# Nanobody design against a DUF5331 domain-containing protein

The target is a DUF5331 domain-containing protein from Chroococcales, possibly a single domain of it.

Target sequence: MSNFEELKATLKEKWLSYYEHNRSWINEMLENTKSWVEISDDGYRPSSYLIIGAISVLEPNLRNWLIPFCELNSEEDSIIKVLGLDFDPEKELEKRAKEASNSQNSQSDPYLEEIRKQNQN

The site combines helices and loops with strands that carry both aromatic and acidic side chains. The binder is a nanobody (VHH), and numbering is sequential along each chain.

Starting sequence: QVQLQESGGGLVQTGGSLRLSCKASGRLSLRDRMAWSRQAPGKQREFVASIKLLSDKTYYSGSVKGRFTVSRDNAKETVYLQMNDLKPEDSAVYYCAAILRLYGPGGLYEETYWGRGTQVTVSS

Structure prediction before any mutation:
């Protein structure tokens, strides 16, 4: 596994742990400041600045990568994508909870499926 | 958890216009969606239009695209459906819906809350 792939795996775990323990105030702040970012899979995540601020403290080794990223790319959302953090943390936490419990899914509501199709055009 | 009340329905001639309103009471998140659906007698309820609360992106069924416009008032928790160039086939009970993204013991799910509906009748 490359050093960068190891860094991304570490960042994901640290970010998810931080989010899980702080979600109540983070969600309230994002709601009040309208700082949600919509993901292509109909998910939502915190703004890229919040994520970068949190992980830069949680993982000091990230510094070796952030300076060149900022010099080559001025768009903060692209930095999140490269770091493997462009996902909805609630969906990821749900996925892990299901894997731990072996929970079973119910069938989908046909009306909700139609709304999802329309939201994608 | 969320209660919805539609208003603005009525009788209108072909080619006319109506504006429906839906007021939400209860807590909505910017990650939620609101939608309009309709049901004519003997038919299944069908999607009409929706709006995402964060982006105000709007979506329409093919049968109403170009004639109907969904919008909302950020301050009043109200969603509107402007219906122009109305046709007799648009006659239906129109329902407002709120689609909430919820997280429970079984994981992520969506729950739909429906209003009581408002009748729209388009005469020839």
């Amino acid at each position: 596994m490359s050093n960068f792939e190891e860094l991304k795996a570490t960042l994901k775990e640290k970010w998810l742990s931080y989010y899980e323990h702080n979600r109540s105030w983070i969600n309230e702040m994002l709601e009040n400041t309208k700082s949600w970012v919509e993901i292509s899979d109909d998910g939502y995540r915190p703004s890229s600045y919040l994520i970068i601020g949190a992980i830069s403290v949680l993982e000091p080794n990230l510094r070796n990568w952030l300076i060149p990223f900022c010099e080559l790319n001025s768009e903060e959302d692209s930095i999140i994508k490269v770091l493997g953090l462009d996902f909805d943390p609630e969906k990821e936490l749900e996925k892990r909870a299901k894997e731990a419990s072996n929970s079973q899914n119910s069938q989908s509501d046909p009306y909700l499926e139609e709304i999802r199709k329309q939201n994608q055009n | 958890q969320v209660q919805l009340q539609e208003s603005g329905g009525g009788l209108v001639q072909t080619g006319g216009s109506l504006r429906l309103s839906c007021k939400a009471s209860g807590r909505l998140s910017l990650r939620d969606r609101m939608a309009w659906s309709r049901q004519a007698p003997g038919k299944q309820r069908e999607f009409v239009a929706s709006i995402k609360l964060l982006s105000d992106k709007t979506y329409y069924s093919g049968s109403v695209k170009g004639r109907f416009t969904v919008s909302r008032d950020n301050a009043k928790e109200t969603v509107y459906l402007q219906m122009n160039d109305l046709k007799p086939e648009d006659s239906a009970v129109y329902y407002c819906a709120a689609i909430l993204r919820l997280y429970g013991p079984g994981g992520l799910y969506e729950e739909t809350y429906w209003g009581r509906g408002t009748q729209v009748t388009v005469s020839s």

At the start, binder Arg33 and Lys52 form salt bridges on the target's strands, beside Arg31 and Leu54, which rest against target Trp36 and Tyr44. Binder Ser29 and Leu30 hydrogen-bond to target Glu31, while CDR3 reaches target Tyr44, Glu90 and Lys91.

All structures and binding outcomes here are computed, and none has been checked by experiment. Each step mutates the reference, meaning the best design so far, and only improvements are carried forward.

## 1. R33H/L108R

R33H/L108R is predicted to bind far more weakly than the starting design. In the reference, binder Arg33 in CDR1 pairs with target Asp42, and Leu108 in CDR3 lies against target Lys91. The variant cannot be placed reliably. A lost salt bridge or repulsion from Lys91 could each be responsible.

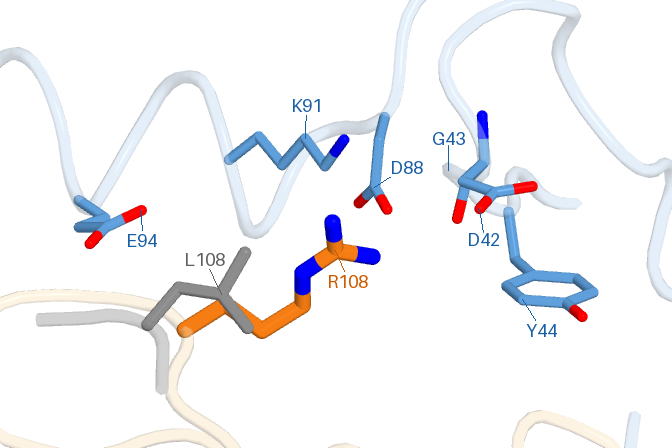
L108R is overlaid on the earlier pose near target Asp88, Lys91 and Glu94, with the old side chain gray, the new one orange and target residues blue. Here and below, any dashes link polar atoms that lie close in one sampled model; the discussion ignores those that don't recur across predictions.

## 2. G107P

G107P leaves predicted binding about the same. The CDR3 glycine has no steady contact, and proline only grazes target Glu94 and Leu112, apparently too lightly to matter.

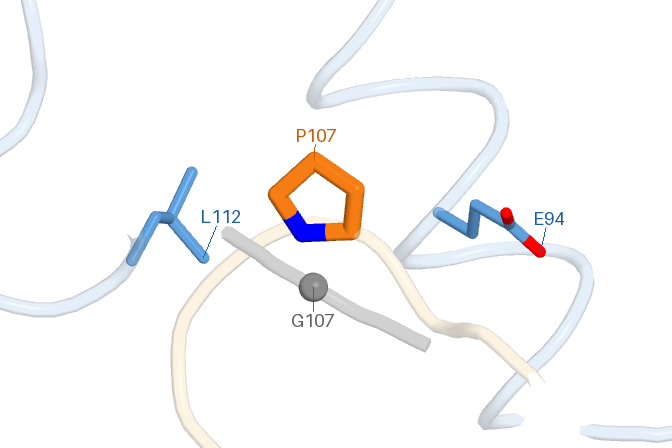
G107P is shown near target Glu94 and Leu112, with the old binder laid onto the new pose.

## 3. R33Y/Y59Q

R33Y/Y59Q is a poorer predicted binder. Binder position 33 trades its salt bridge with target Asp42 for packing against Ile115, while Gln59 in CDR2 gains contact with target Asn119. The new packing probably fails to repay the lost charge pair, though the two mutations are not separated.

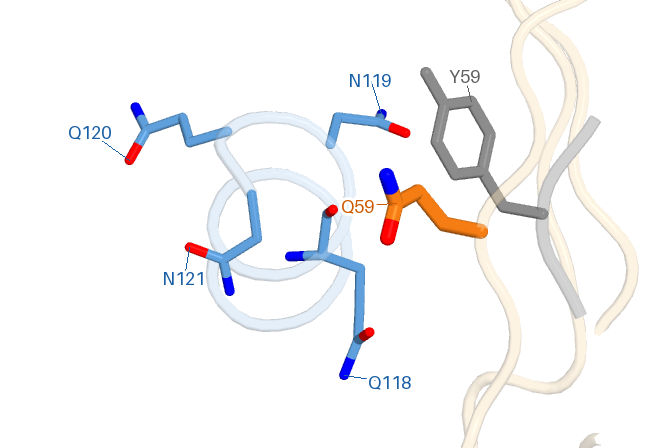
Y59Q is shown with target Gln118, Asn119, Gln120 and Asn121.

## 4. L100P/P105G

With L100P/P105G, predicted binding is essentially unchanged. Neither CDR3 position holds the target before or after. Elsewhere, binder Arg33 picks up target Ile115 and Gln118, and binder Phe47 meets target Tyr111, without evident benefit.

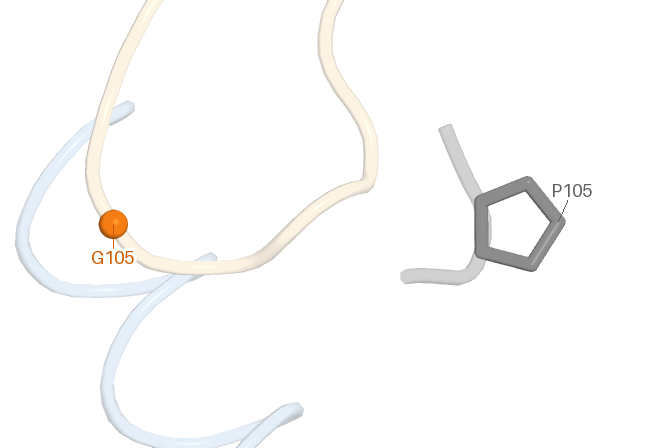
P105G is shown with the old binder laid onto the new pose and no target residue near enough to draw.

## 5. L54I/K57Y

Predicted binding is much weaker for L54I/K57Y. In the reference's CDR2, Leu54 sits against target Trp36 and Tyr44, while Lys57 only brushes target Glu38. The variant has no dependable pose. Isoleucine branches closer to the backbone and may fit the rings badly, but losing a positive charge near Glu38 could also contribute.

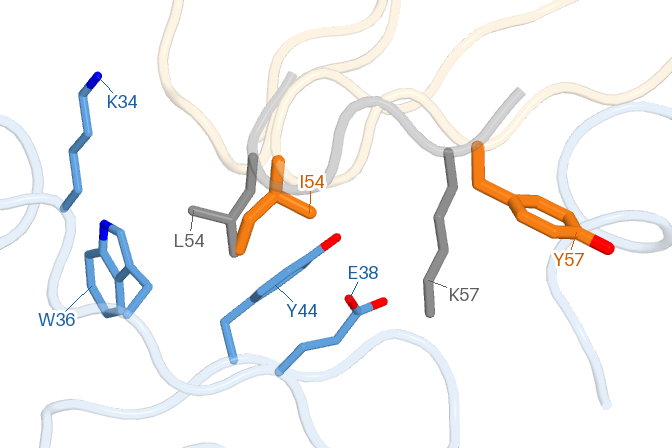
L54I/K57Y is shown with target Lys34, Trp36, Glu38 and Tyr44.

## 6. Y103R/T112F

Y103R/T112F is predicted to bind about as tightly as the reference. In CDR3, Tyr103 lies against target Glu90, whereas Arg103 sits beside the like-charged target Arg23. Binder Arg101 also loses target Tyr44. Meanwhile, Phe112 reaches target Tyr111 and Leu112, which threonine does not, so gains and losses may cancel.

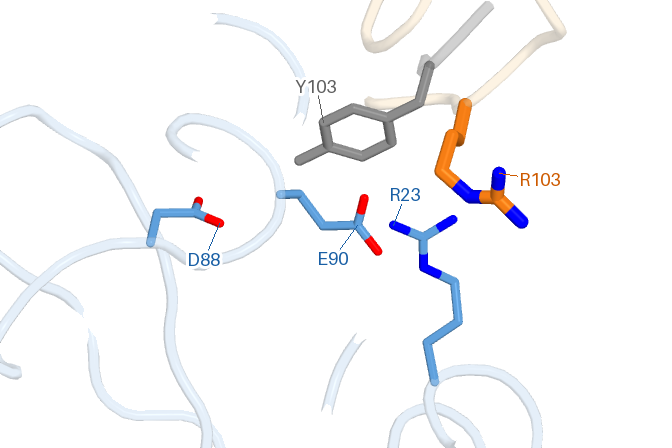
Y103R is shown with target Arg23, Asp88 and Glu90.

## 7. L30Q/K52F

L30Q/K52F makes a far poorer predicted binder. In the reference, binder Leu30 leans on target Glu31 and Lys34, and binder Lys52 bridges target Glu38 and Asp42. No trustworthy pose emerges for the variant. Phenylalanine cannot pair with those acids and glutamine is more polar than leucine, so either mutation may hurt.

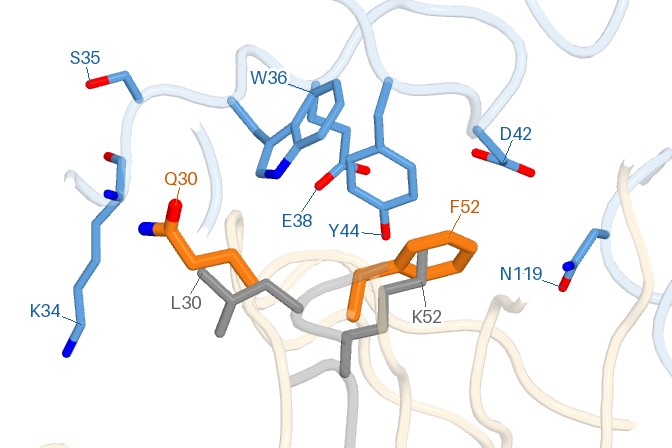
L30Q/K52F is shown with target Lys34, Trp36, Glu38 and Asp42.

## 8. I99V/R101I

I99V/R101I is predicted to bind more weakly. CDR3 position 99 has no steady contact in either design. Binder Arg101 lies on target Tyr44, but Ile101 loses that contact and the pose shifts, suggesting that arginine's reach or charge is useful.

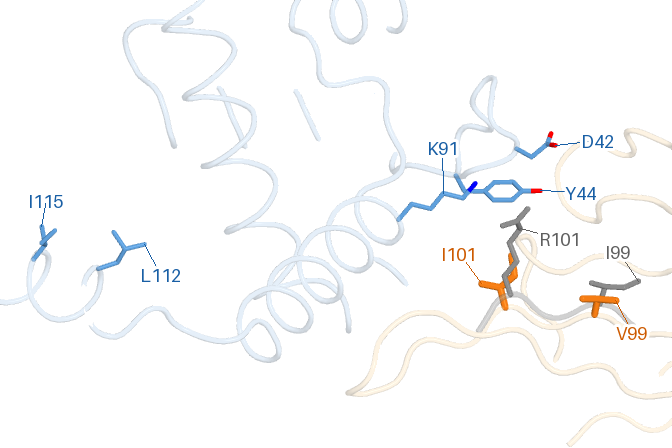
I99V/R101I is shown with target Asp42, Tyr44, Leu112 and Ile115.

## 9. S55K/T112I

S55K/T112I is predicted to bind more tightly and becomes the reference. Binder Ser55 only skims target Glu38, and Lys55 makes no lasting contact. Binder Ile112, unlike threonine, settles against target Tyr111 and Leu112 on the C-terminal helix. Covering these nonpolar side chains is a plausible source of the gain, although neither mutation is tested alone.

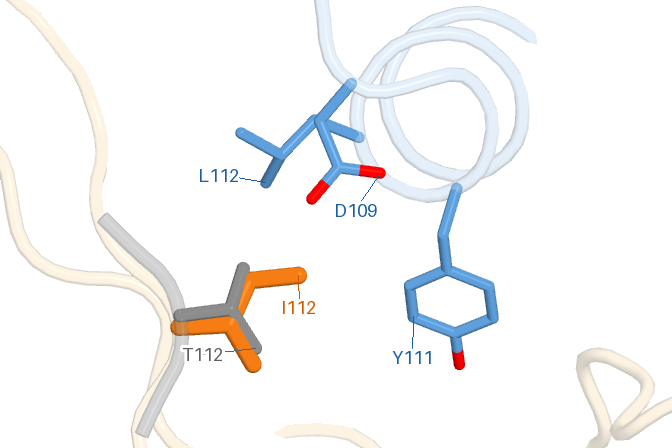
T112I is shown with target Asp109, Tyr111 and Leu112.

## 10. I99E/I112T

Predicted binding is weaker with I99E/I112T. In the new reference, binder Ile99 touches target Leu112 and Ile115, alongside binder Ile112 on the same helix. Both polar replacements lose their contacts, and the salt bridge from binder Glu110 to target Arg116 also disappears. This fits a helix face that prefers hydrophobic partners.

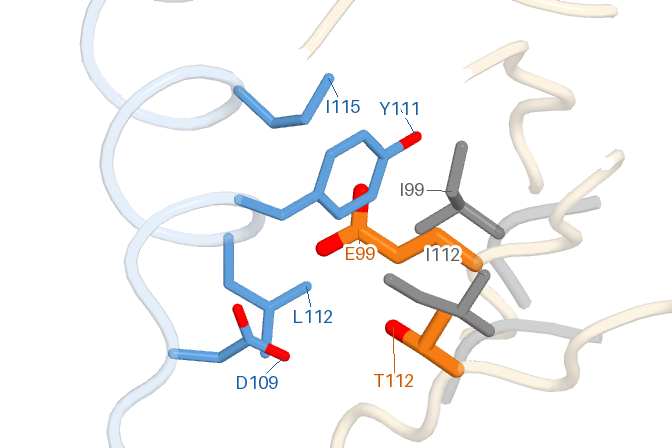
I99E/I112T is shown with target Tyr111, Leu112 and Ile115.

## 11. R33H

R33H alone is a much poorer predicted binder. Histidine rests on target Leu112 instead of pairing with Asp42, and the pose shifts, taking binder Phe47 and Tyr59 off target Gln118. The shorter, mostly neutral side chain seems unable to anchor the binder as arginine does, even though arginine sits near the like-charged target Arg116. This mutation could suffice to explain step 1.

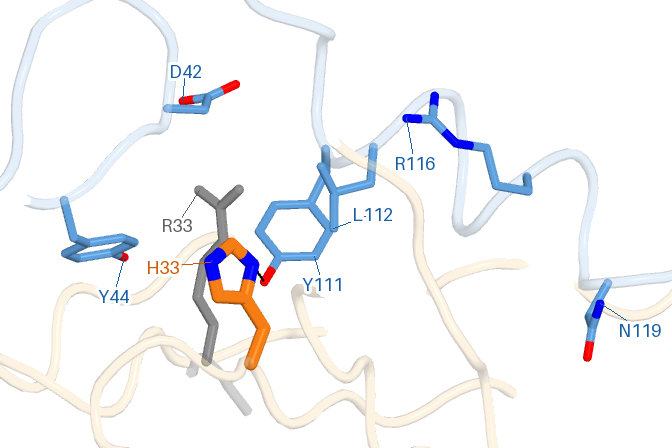
R33H is shown with target Asp42, Tyr44, Leu112 and Arg116.

## 12. K52S

K52S sharply weakens predicted binding. Binder Lys52 forms salt bridges with target Glu38 and Asp42 and touches Asn119, while the serine variant finds no reliable placement. As with phenylalanine in step 7, the likely problem is the missing positive charge at an acidic patch.

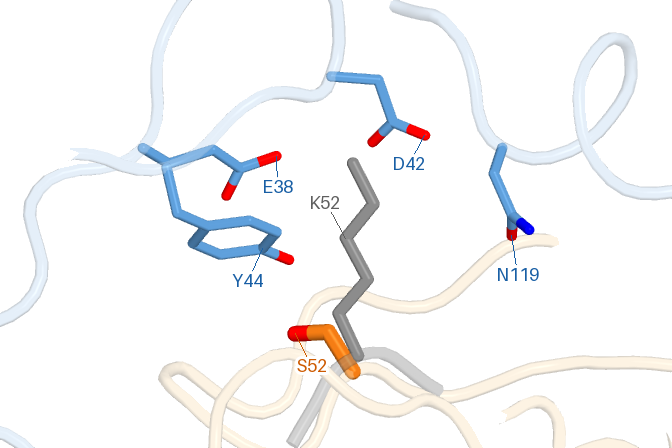
K52S is overlaid on the earlier pose with target Glu38, Asp42, Tyr44 and Asn119.

## 13. L54N/Y103F

L54N/Y103F is predicted to bind far more weakly. The reference has binder Leu54 on target Trp36 and Tyr44, and binder Tyr103 on target Glu90. The variant's pose is uncertain. Polar asparagine probably suits the rings poorly, which would agree with a need for leucine in step 5, but removing the tyrosine hydroxyl may matter too.

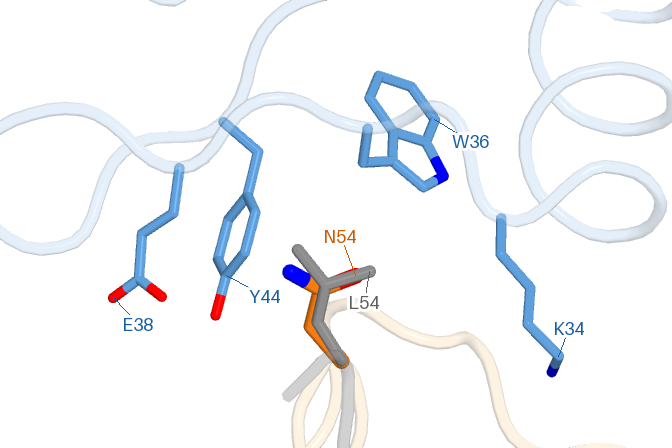
L54N is shown with target Lys34, Trp36, Glu38 and Tyr44.

## 14. L30F/L108P

L30F/L108P is a comparable predicted binder and is not kept. Binder Phe30 retains contact with target Lys34 and the backbone hydrogen bond to Glu31, which needs no particular side chain. Binder Pro108 touches target Glu90 and Lys91 as well as Glu94, leucine's partner, while binder Ile99 loses target Leu112.

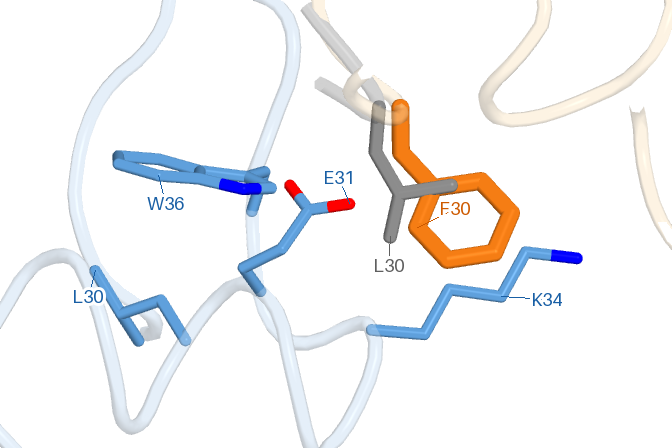
Binder mutation L30F is shown with the target's Leu30, Glu31, Lys34 and Trp36.

## 15. R101N

R101N gives weaker predicted binding. In this reference, binder Arg101 lies against target Tyr44 and pairs with Asp88, and asparagine does neither. Together with step 8, this suggests that a long, positive side chain serves better than a shorter neutral one.

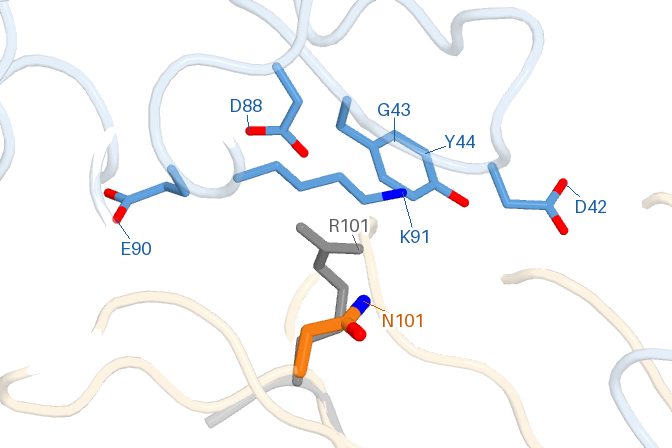
R101N is shown with target Asp42, Tyr44 and Asp88.

## 16. R31S

Predicted binding is far weaker after R31S. Binder Arg31 lies against target Trp36 and Tyr44, and the variant cannot be positioned with confidence. Arginine has no salt bridge here, so its value probably comes from laying a long chain and flat tip against the rings, which serine cannot do.

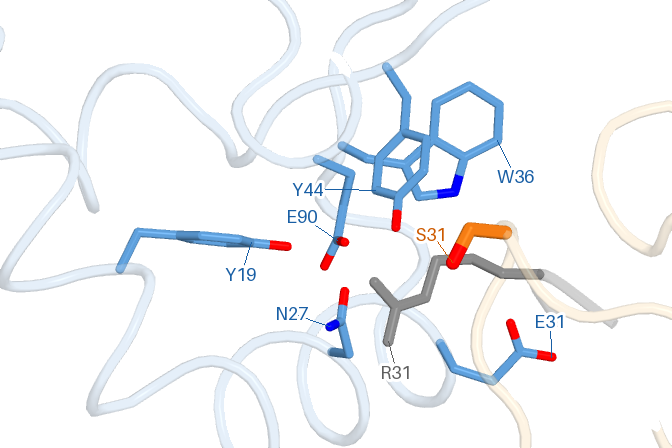
R31S is shown with target Asn27, Glu31, Trp36 and Tyr44.

## 17. L102Y

L102Y is a better predicted binder and becomes the reference. Neither residue at this CDR3 position steadily touches the target, so direct contact does not explain the gain. The effect may be indirect: binder Arg33 gains a salt bridge to target Glu38, hydrogen-bonds to and lies against Tyr44, and no longer crowds Arg116. Binder Arg101, however, gives up target Tyr44 and Asp88.

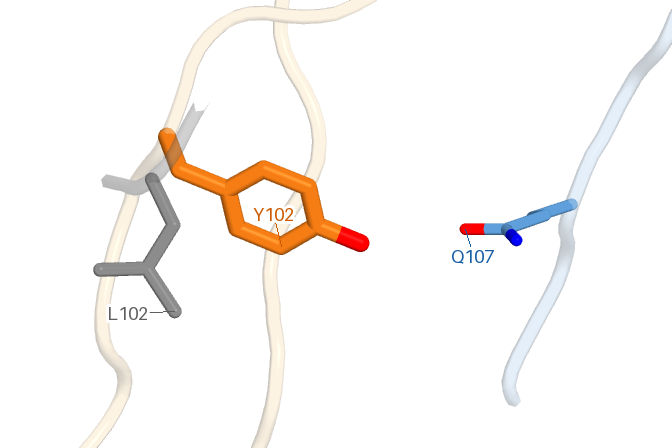
L102Y is shown with target Gln107.

## 18. Y59L/G107P

Y59L/G107P makes little difference to predicted binding and is not kept. Binder Leu59 preserves tyrosine's packing against target Gln118 and Asn119 but lacks its hydrogen bond to the Asn119 backbone. Binder Pro107 stays peripheral, as in step 2. A new backbone hydrogen bond from binder Leu108 to target Glu94 may offset polar contacts lost by binder Ser29 and Arg33.

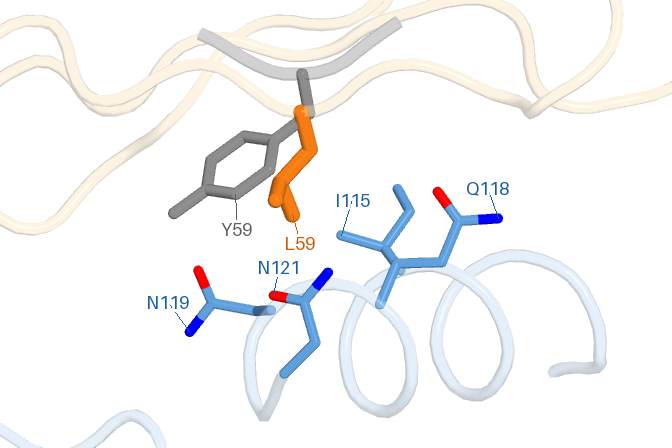
Y59L is shown with target Ile115, Gln118, Asn119 and Asn121.

## The final design

The best design overall is the reference from step 17, which carries S55K/L102Y/T112I. It is predicted to bind far more tightly than the start, with moderate confidence in the modelled interface.

Final sequence: QVQLQESGGGLVQTGGSLRLSCKASGRLSLRDRMAWSRQAPGKQREFVASIKLLKDKTYYSGSVKGRFTVSRDNAKETVYLQMNDLKPEDSAVYYCAAILRYYGPGGLYEEIYWGRGTQVTVSS

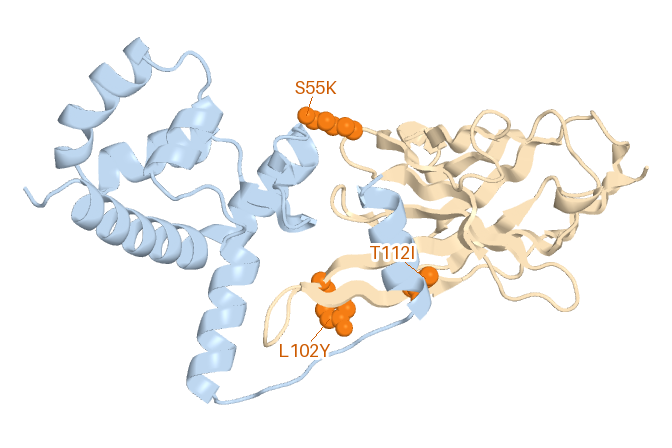
The final complex is shown with the target pale blue, the binder pale orange and the side chains of S55K/L102Y/T112I as orange spheres.

## What this target wants from a binder

The predictions favor long, positive side chains facing target Glu38 and Asp42, supplied by binder Arg33 and Lys52. Next to them, target Trp36 and Tyr44 favor broad packing from binder Arg31 and probably Leu54, although leucine is only ever changed alongside another residue. Arginine is also preferred at binder position 101, which pairs with target Asp42 in the final model.

On the C-terminal helix, target Tyr111, Leu112 and Ile115 appear to favor hydrophobic side chains at binder positions 99 and 112, with framework Phe47 and Trp114 meeting the same helix. Tyrosine is favored over leucine at binder position 102 despite having no steady contact.

The predictions argue against shortening or neutralizing binder positions 31, 33, 52 and 101 and, less certainly, against polar residues at 54, 99 and 112. They tolerate Phe30, Leu59 and several proline or glycine swaps in the binder's CDR3, but added contacts alone do not guarantee stronger predicted binding.